Student: A tyrosine at the end of one target helix stands out, its ring lying against the binder. What is the target?

Tutor: The ST13 protein from Enterobacteriaceae. Every structure and binding effect we discuss is inferred by computation, not observed.

Student: Here is the target sequence: MKMKKIILSIILISNSCYASDCFEITGKAYNIDPLILKAIAWNESKNKNGIKSKINKNGTYDIGIMQINSSHLDLLSKFNISEDDLLNDACINISVAGYILASNIKSRGNTWDAVGAYNAGYFNTPNAVELRRQYAMKIYKTYTKLKNNEQIID

And here is the starting minibinder: MLTPEEREVWEEIVRLVGPDPERALRAFRDASLFGSGGRRRAGKSEEEIEREYRAEYGPEIAELLRRFRRLRRERR

Structure prediction before any mutation:
């Protein structure tokens, strides 16, 4: 059980040490299992801060450890949260992801459907429904490994 | 990592904030020493900061936010 955590911990300590506390804090605030948030971070950025995606076909891009979509920037400006905050402050980025996921849970009534909507949004086209399902399954696989204290090796 | 004292204060903030996602996000912003929270406090006296947080969150959360920031600063 005390396996390859040392190698992963070294990487996390150098780039995302404070992010671990922020997953717990955010999960408690929004009543979301923090392991779901951790699973999203692994799948979106491999827990790396400071990551910005290439431009999507609709002209948006994704920002930071949780890959927050740039379409949220107008709303976030009302909280005085800037693109630079999302890019460089893992804790704010995780907090915003929790806010988005909590809002999705409220509107969709189901946690894993809300996780799917994190990636594919709310559209009810057949393609969007399938993308939400595929994303939720990917996050669920990572989540179960985390819940069972299994290493996520990439 | 949070110390036990920091975690205790933070958990009380979370309890008092309640289920409103926007209120929780504002509290996370103002709990940070730097970034958005730091920018909102920059150039203000402690009395001014306390007055603003009491107006926004009420006296209990404002006190806990002040205590949380102090605990975080003392570790640095």
């Amino acid at each position: 059980m005390k396996m390859k955590k040392i190698i992963l911990s070294i990487i996390l300590i150098s780039n995302s040490c404070y992010a671990s506390d922020c997953f717990e804090i955010t999960g408690k605030a929004y009543n979301i299992d923090p392991l779901i948030l951790k699973a999203i971070a692994w799948n979106e950025s491999k827990n790396k801060n400071g990551i910005k995606s290439k431009i999507n076909k609709n002209g948006t891009y994704d920002i930071g450890i949780m890959q927050i979509n740039s379409s949220h920037l107008d709303l976030l400006s009302k909280f005085n949260i800037s693109e630079d905050d999302l890019l460089n402050d893992a804790c704010i980025n995780i907090s915003v992801a929790g806010y988005i996921l909590a809002s999705n849970i409220k509107s969709r009534g189901n946690t894993w459907d809300a996780v799917g909507a994190y990636n594919a949004g709310y559209f009810n086209t057949p393609n969007a429904v399938e993308l939400r399902r595929q994303y939720a399954m990917k996050i669920y696989k990572t989540y179960t490994k985390l819940k069972n204290n299994e290493q996520i090796i990439d | 990592m949070l110390t036990p004292e920091e975690r205790e204060v933070w958990e009380e903030i979370v309890r008092l904030v309640g289920p409103d996602p926007e209120r929780a996000l504002r509290a996370f912003r103002d709990a940070s020493l730097f970034g958005s929270g730091g920018r909102r406090r920059a150039g203000k006296s402690e009395e001014e900061i306390e007055r603003e947080y009491r107006a926004e969150y009420g006296p209990e959360i404002a006190e806990l936010l002040r205590r949380f920031r102090r605990l975080r600063r003392e570790r640095r």

Tutor: That tyrosine is the target's Y30. The binder's first helix lies along target I25, K28 and A29, its second covers Y30, F79 and Y99, and its third reaches N80 and D85. Replacements are always in the binder, and each mutant is built on and compared with the running best, initially the starting design.

Student: What does E11A+R39T do?

Tutor: It is predicted to impair binding. E11, in the first helix, loses its salt bridge with target K28. R39, in the third, loses a salt bridge with target D85 and a hydrogen bond to the N80 backbone. Neither shorter side chain makes a steady contact, and their effects cannot be separated here.

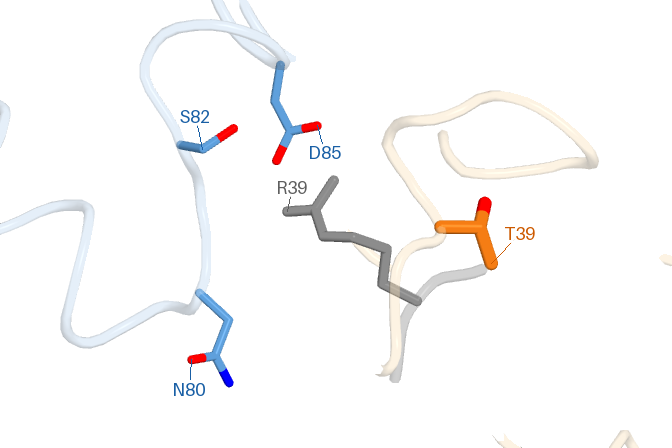
R39T near target N80, S82 and D85, with the old side chain gray, the new one orange and target residues blue. Only one of the repeated predictions is pictured each time, with dashes for its possible hydrogen bonds; some don't hold up in repeat predictions, and the text doesn't count them.

Student: And R29K, in the second helix?

Tutor: That is predicted to impair binding severely. R29 donates a hydrogen bond to the backbone of target F79, and with lysine the complex cannot be modelled reliably. The charge is unchanged, so arginine's reach and flat, branched tip probably matter.

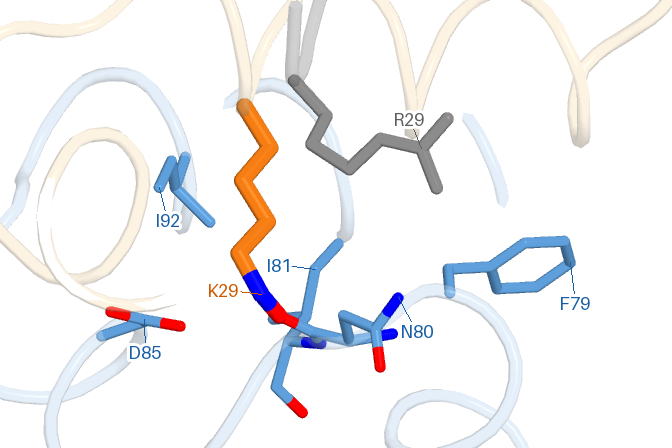
R29K beside target F79, N80, I81, D85 and I92.

Student: What about M1N+E11D?

Tutor: Predicted binding is essentially unchanged. At the binder's tip, M1 only grazes the target, while N1 makes a backbone hydrogen bond to target D21. D11 keeps the salt bridge with target K28. Binder L2 gains contacts with target E24, but binder E6 sits near the like-charged D21, perhaps offsetting the gains. The starting design stays.

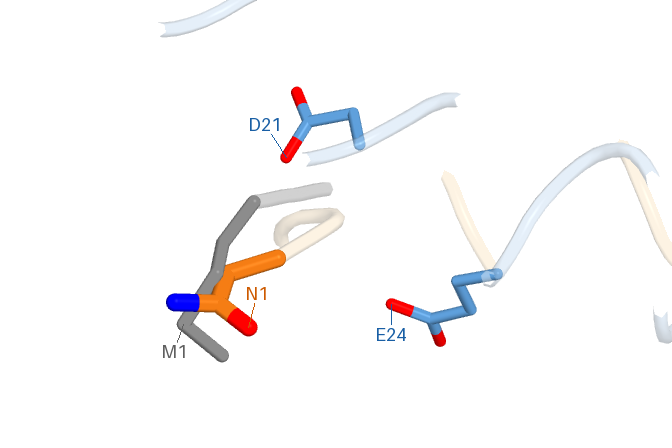
M1N near target D21 and E24, with the old binder laid onto the new pose.

Student: How does A24V+L25K fare?

Tutor: It is predicted to impair binding greatly, and no dependable pose emerges. Both positions are in the second helix, where A24 rests against target Y30 and L25 nestles among target F79, I81, S95, V96 and Y99. Burying a charge in that greasy pocket is the likely problem, though valine may contribute.

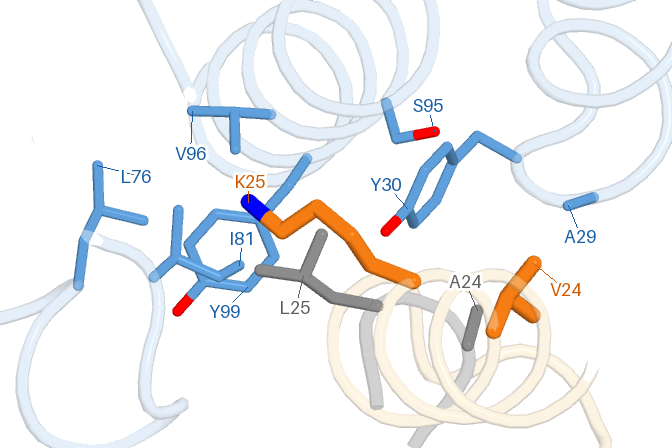
A24V+L25K laid onto the earlier design's pose, near target Y30, I81, V96 and Y99.

Student: What happens with R29Y+R40T?

Tutor: This pair is predicted to impair binding sharply, leaving the binder's placement uncertain. R40, in the third helix, only brushes target N80, whereas R29 bonds to the target F79 backbone. Given the lysine result, losing R29 is the stronger suspect.

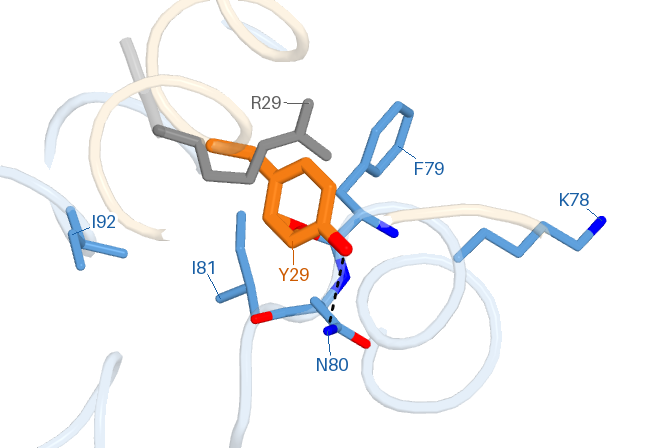
R29Y beside target K78, F79, N80, I81 and I92.

Student: And E11Q+A24M+R72I?

Tutor: Binding is predicted to stay about level, so the running best stands. Q11 gives up the salt bridge with target K28, while binder R7 gains contacts with target K28 and E24. M24 extends alanine's packing on target Y30 to A29, and I72, in the last helix, loses a faint touch on target Y18. The E11 salt bridge seems dispensable, at least in this combination.

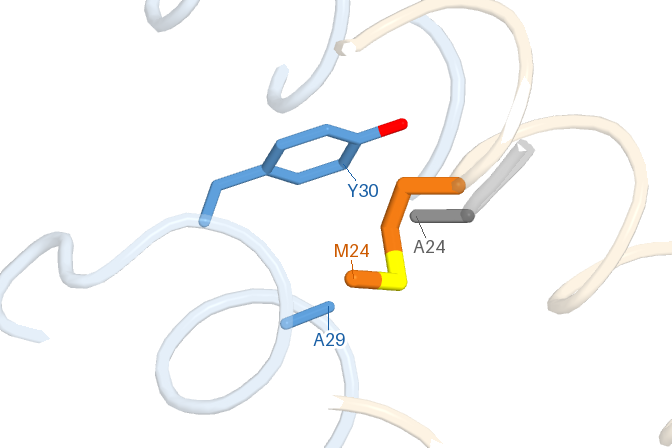
A24M beside target A29 and Y30.

Student: What comes of V14I+R72F?

Tutor: It is predicted to improve binding and becomes the running best. I14, in the first helix, keeps valine's packing on target A29 with one more carbon. F72 lies against target Y18, which arginine hardly reached, and binder S32 now meets target I92. Added nonpolar contact plausibly helps, but neither replacement can claim the credit alone.

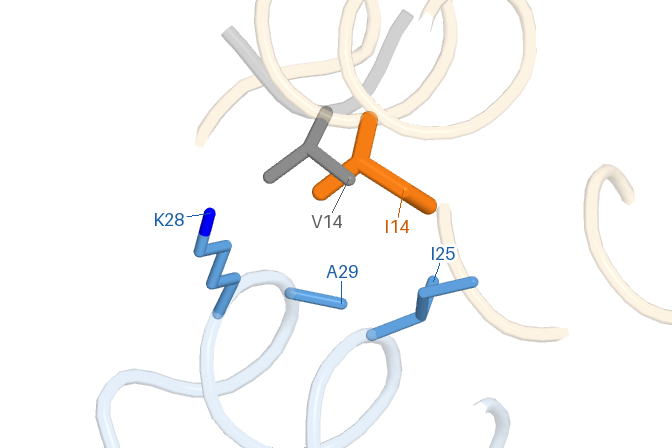
V14I near target I25, K28 and A29.

Student: What about E11F on its own?

Tutor: This is predicted to improve binding, and it is carried forward. Glutamate both rested on target K28 and paired with its charge. Phenylalanine drops the salt bridge but spreads across target E24, I25 and K28. Charged side chains have nonpolar stems, and covering those along with the isoleucine appears to be worth more than an exposed ion pair.

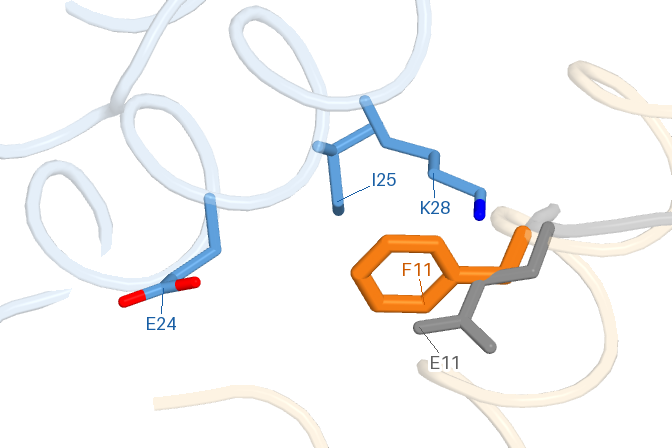
E11F beside target E24, I25 and K28.

Student: How about P4E+R7E+P21Y+E22L?

Tutor: Together they are predicted to impair binding heavily, with no trustworthy pose. In the first helix, P4 has no steady contact, but R7E turns a salt bridge partner of target D21 into a like charge. In the second, P21 sits against target Y30 and Y99, and E22 against F79 and Y99. Repulsion or crowding could each be responsible.

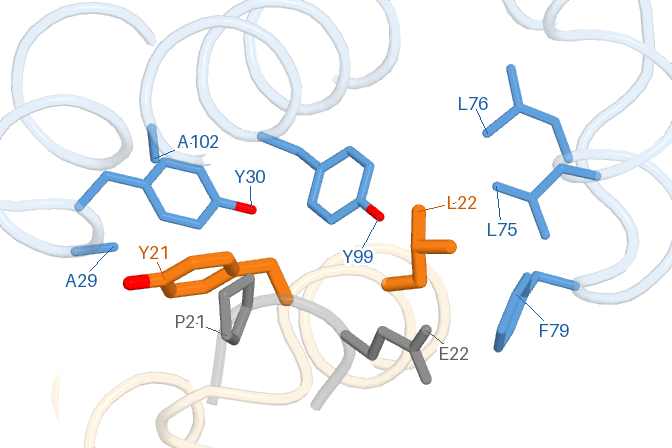
P21Y+E22L near target Y30, F79 and Y99.

Student: And A27V+G38A+E50Q+F68Y?

Tutor: This mutant is predicted to improve binding, so all four join the running best. Only Y68, in the last helix, gains a steady contact, a hydrogen bond to target Y18 that phenylalanine's bare ring lacked. The other three make none before or after, although alanine generally stabilizes a helix better than glycine. The benefit belongs to the group.

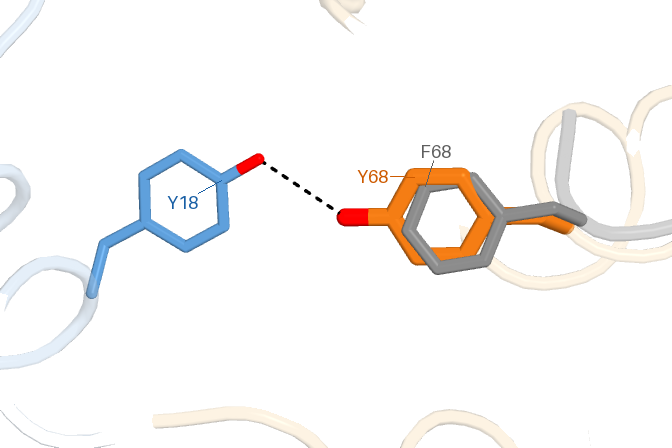
F68Y beside target Y18.

Student: What does L2M+A24S+F34R+S36R do?

Tutor: It is predicted to impair binding badly, and no reliable complex forms in the model. L2, in the opening loop, had packed against target Y18 and D21, and A24 against target Y30. F34, in another loop, had skimmed target D89, while S36, in the third helix, hydrogen-bonded to target N80 and D85. Arginine may be too bulky for the serine's place, but the cause is unresolved.

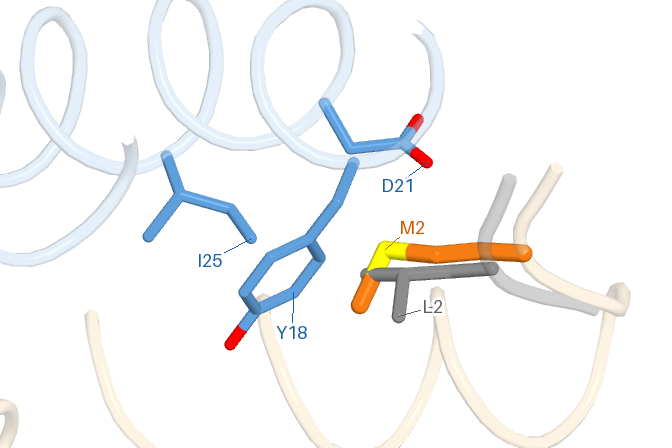
L2M laid onto the earlier design's pose, near target Y18, D21 and I25.

Student: And R73E, in the last helix?

Tutor: It is predicted to impair binding. Neither side chain steadily touches the target, so direct contacts do not explain this. Elsewhere, binder S36 loses its bonds to target N80 and D85, and R39 its salt bridge. The charge reversal might act indirectly, perhaps because this face of the target is acidic.

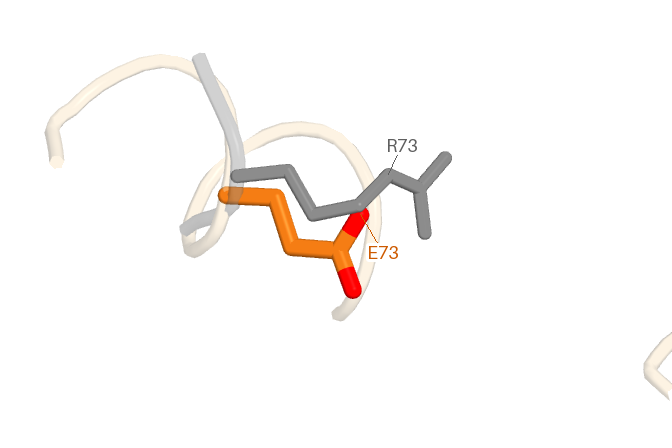
R73E, with no target residue close enough to be drawn.

Student: What about E52I, in the fourth helix?

Tutor: No appreciable change in binding is predicted, and the replacement is not kept. Neither glutamate nor isoleucine has a steady target contact there, so the new nonpolar side chain presumably has nothing on the target to cover.

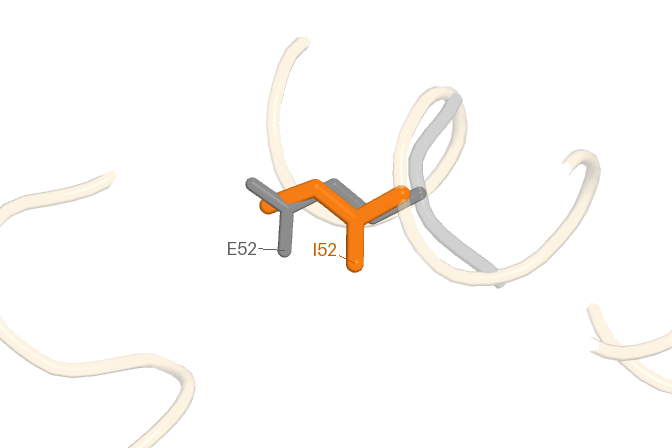
E52I, with no target residue near enough to show.

Student: How does E22Y+F34D+S36L turn out?

Tutor: It is predicted to impair binding markedly. Y22 keeps the packing on target F79 and Y99 and adds a hydrogen bond to Y99, while D34 merely grazes target N15 instead of D89. L36 trades serine's hydrogen bonds for packing on target I81 and D85. Binder L25 and S32 also lose contacts. Putting leucine against a carboxylate may be costly, though it is not tested alone.

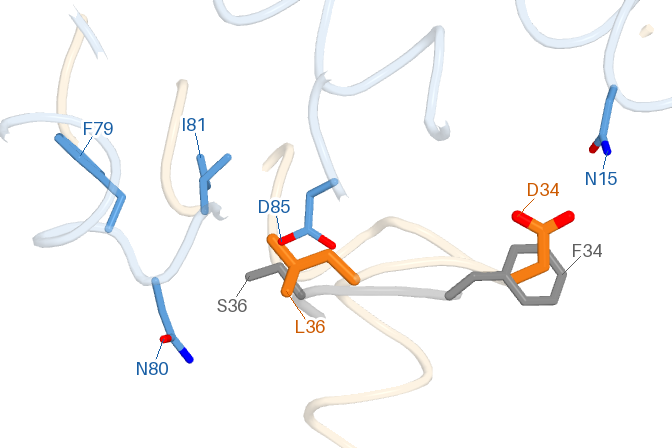
F34D+S36L near target N15, N80, I81 and D85.

Student: And F28P?

Tutor: That replacement is predicted to impair binding strongly. F28, in the middle of the second helix, spans target I25, A29, Y30 and S95, whereas proline reaches only I92 and S95. Binder E22, L25 and S32 lose packing too. Proline is small and lacks a backbone amide hydrogen, so it probably both leaves a gap and distorts the helix.

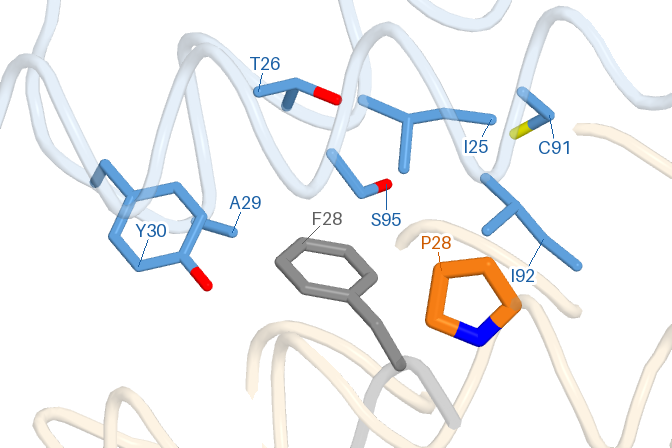
F28P among target I25, A29, Y30, I92 and S95.

Student: What about P21A?

Tutor: Predicted binding holds roughly steady, and the running best keeps its proline. At the start of the second helix, alanine preserves both the backbone hydrogen bond to target Y30 and the packing on Y30 and Y99. A compact side chain seems sufficient.

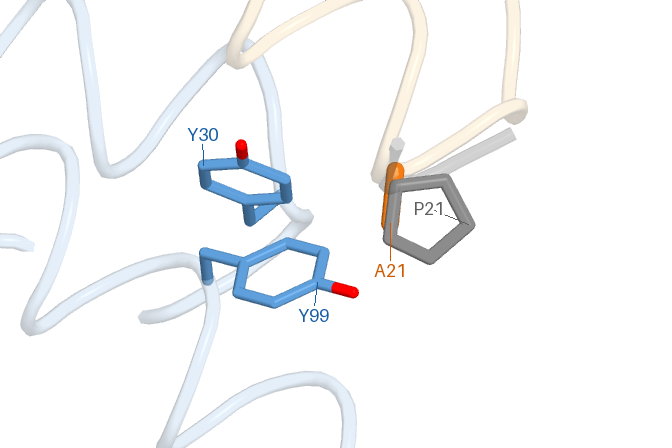
P21A beside target Y30 and Y99.

Student: What happens with I14V+L25F?

Tutor: The pair is predicted to impair binding drastically, and its pose cannot be trusted. V14 shortens a side chain that by now touches target I25, K28 and A29, but the starting design accommodated valine. Suspicion therefore falls on F25, whose rigid ring may not fit the target pocket that leucine fills between F79, V96 and Y99.

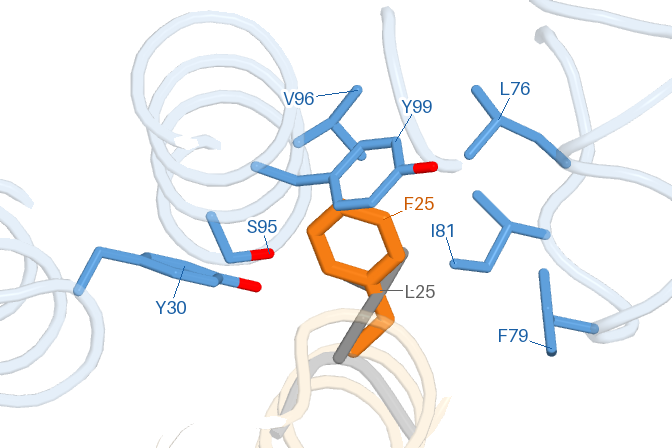
L25F among target Y30, F79, I81, V96 and Y99.

Student: And V17I+R39Q+F72R?

Tutor: It is predicted to improve binding and becomes the running best. Position 17, in the first helix, has no steady target contact either way. Q39 gives up arginine's bonds to target N80 and D85, while binder S36 gains a hydrogen bond to D85 and R29 packs against N80. F72 no longer had a steady contact, and the restored arginine just brushes target Y18. These contacts do not clearly explain the gain, but they suggest R39 is not essential.

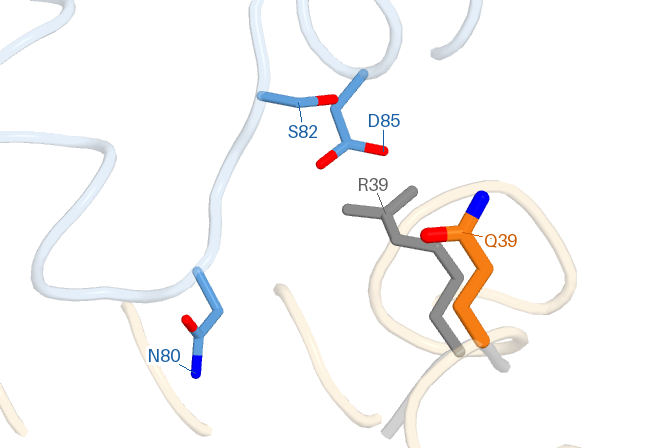
R39Q near target N80, S82 and D85.

Student: Which design is best overall?

Tutor: That last mutant, which is predicted to improve binding greatly over the start and has a confidently modelled interface. It carries E11F+V14I+V17I+A27V+G38A+R39Q+E50Q+F68Y.

Its sequence is: MLTPEEREVWFEIIRLIGPDPERALRVFRDASLFGSGAQRRAGKSEEEIQREYRAEYGPEIAELLRRYRRLRRERR

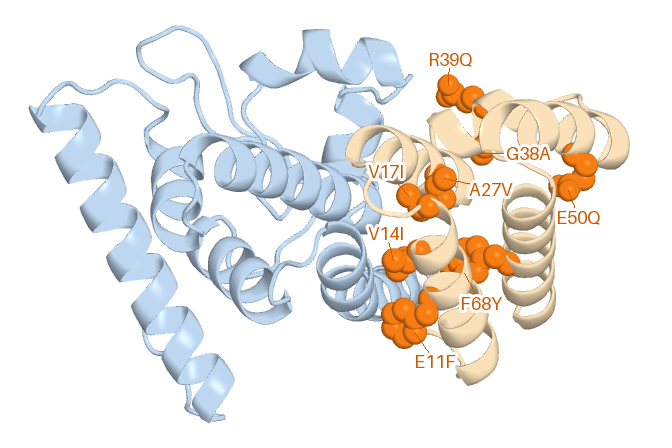
The final complex, with the target pale blue, the binder pale orange and side chains that differ from the start as orange spheres.

Student: So what does this target want from a binder?

Tutor: The predictions favor an intact second helix, with leucine at 25 in the target pocket lined by F79, I81, V96 and Y99, phenylalanine at 28 against target I25, A29 and S95, and arginine at 29 bonding to the target F79 backbone. Proline or alanine serves at 21, beside target Y30.

On the first helix, they favor nonpolar cover for the target's stretch from E24 to A29, most clearly phenylalanine at 11, supported by W10 and I14, with R7 facing the target's acidic D21 and E24. A small polar residue at 36 appears to suit target D85. Tyrosine at 68 is less certain, since it arrives with other replacements and its bond to target Y18 does not persist.

They argue against proline at 28, lysine at 29 and glutamate at 73 and, on evidence from combined replacements, against lysine or phenylalanine at 25, tyrosine at 29 and bulky side chains at 36.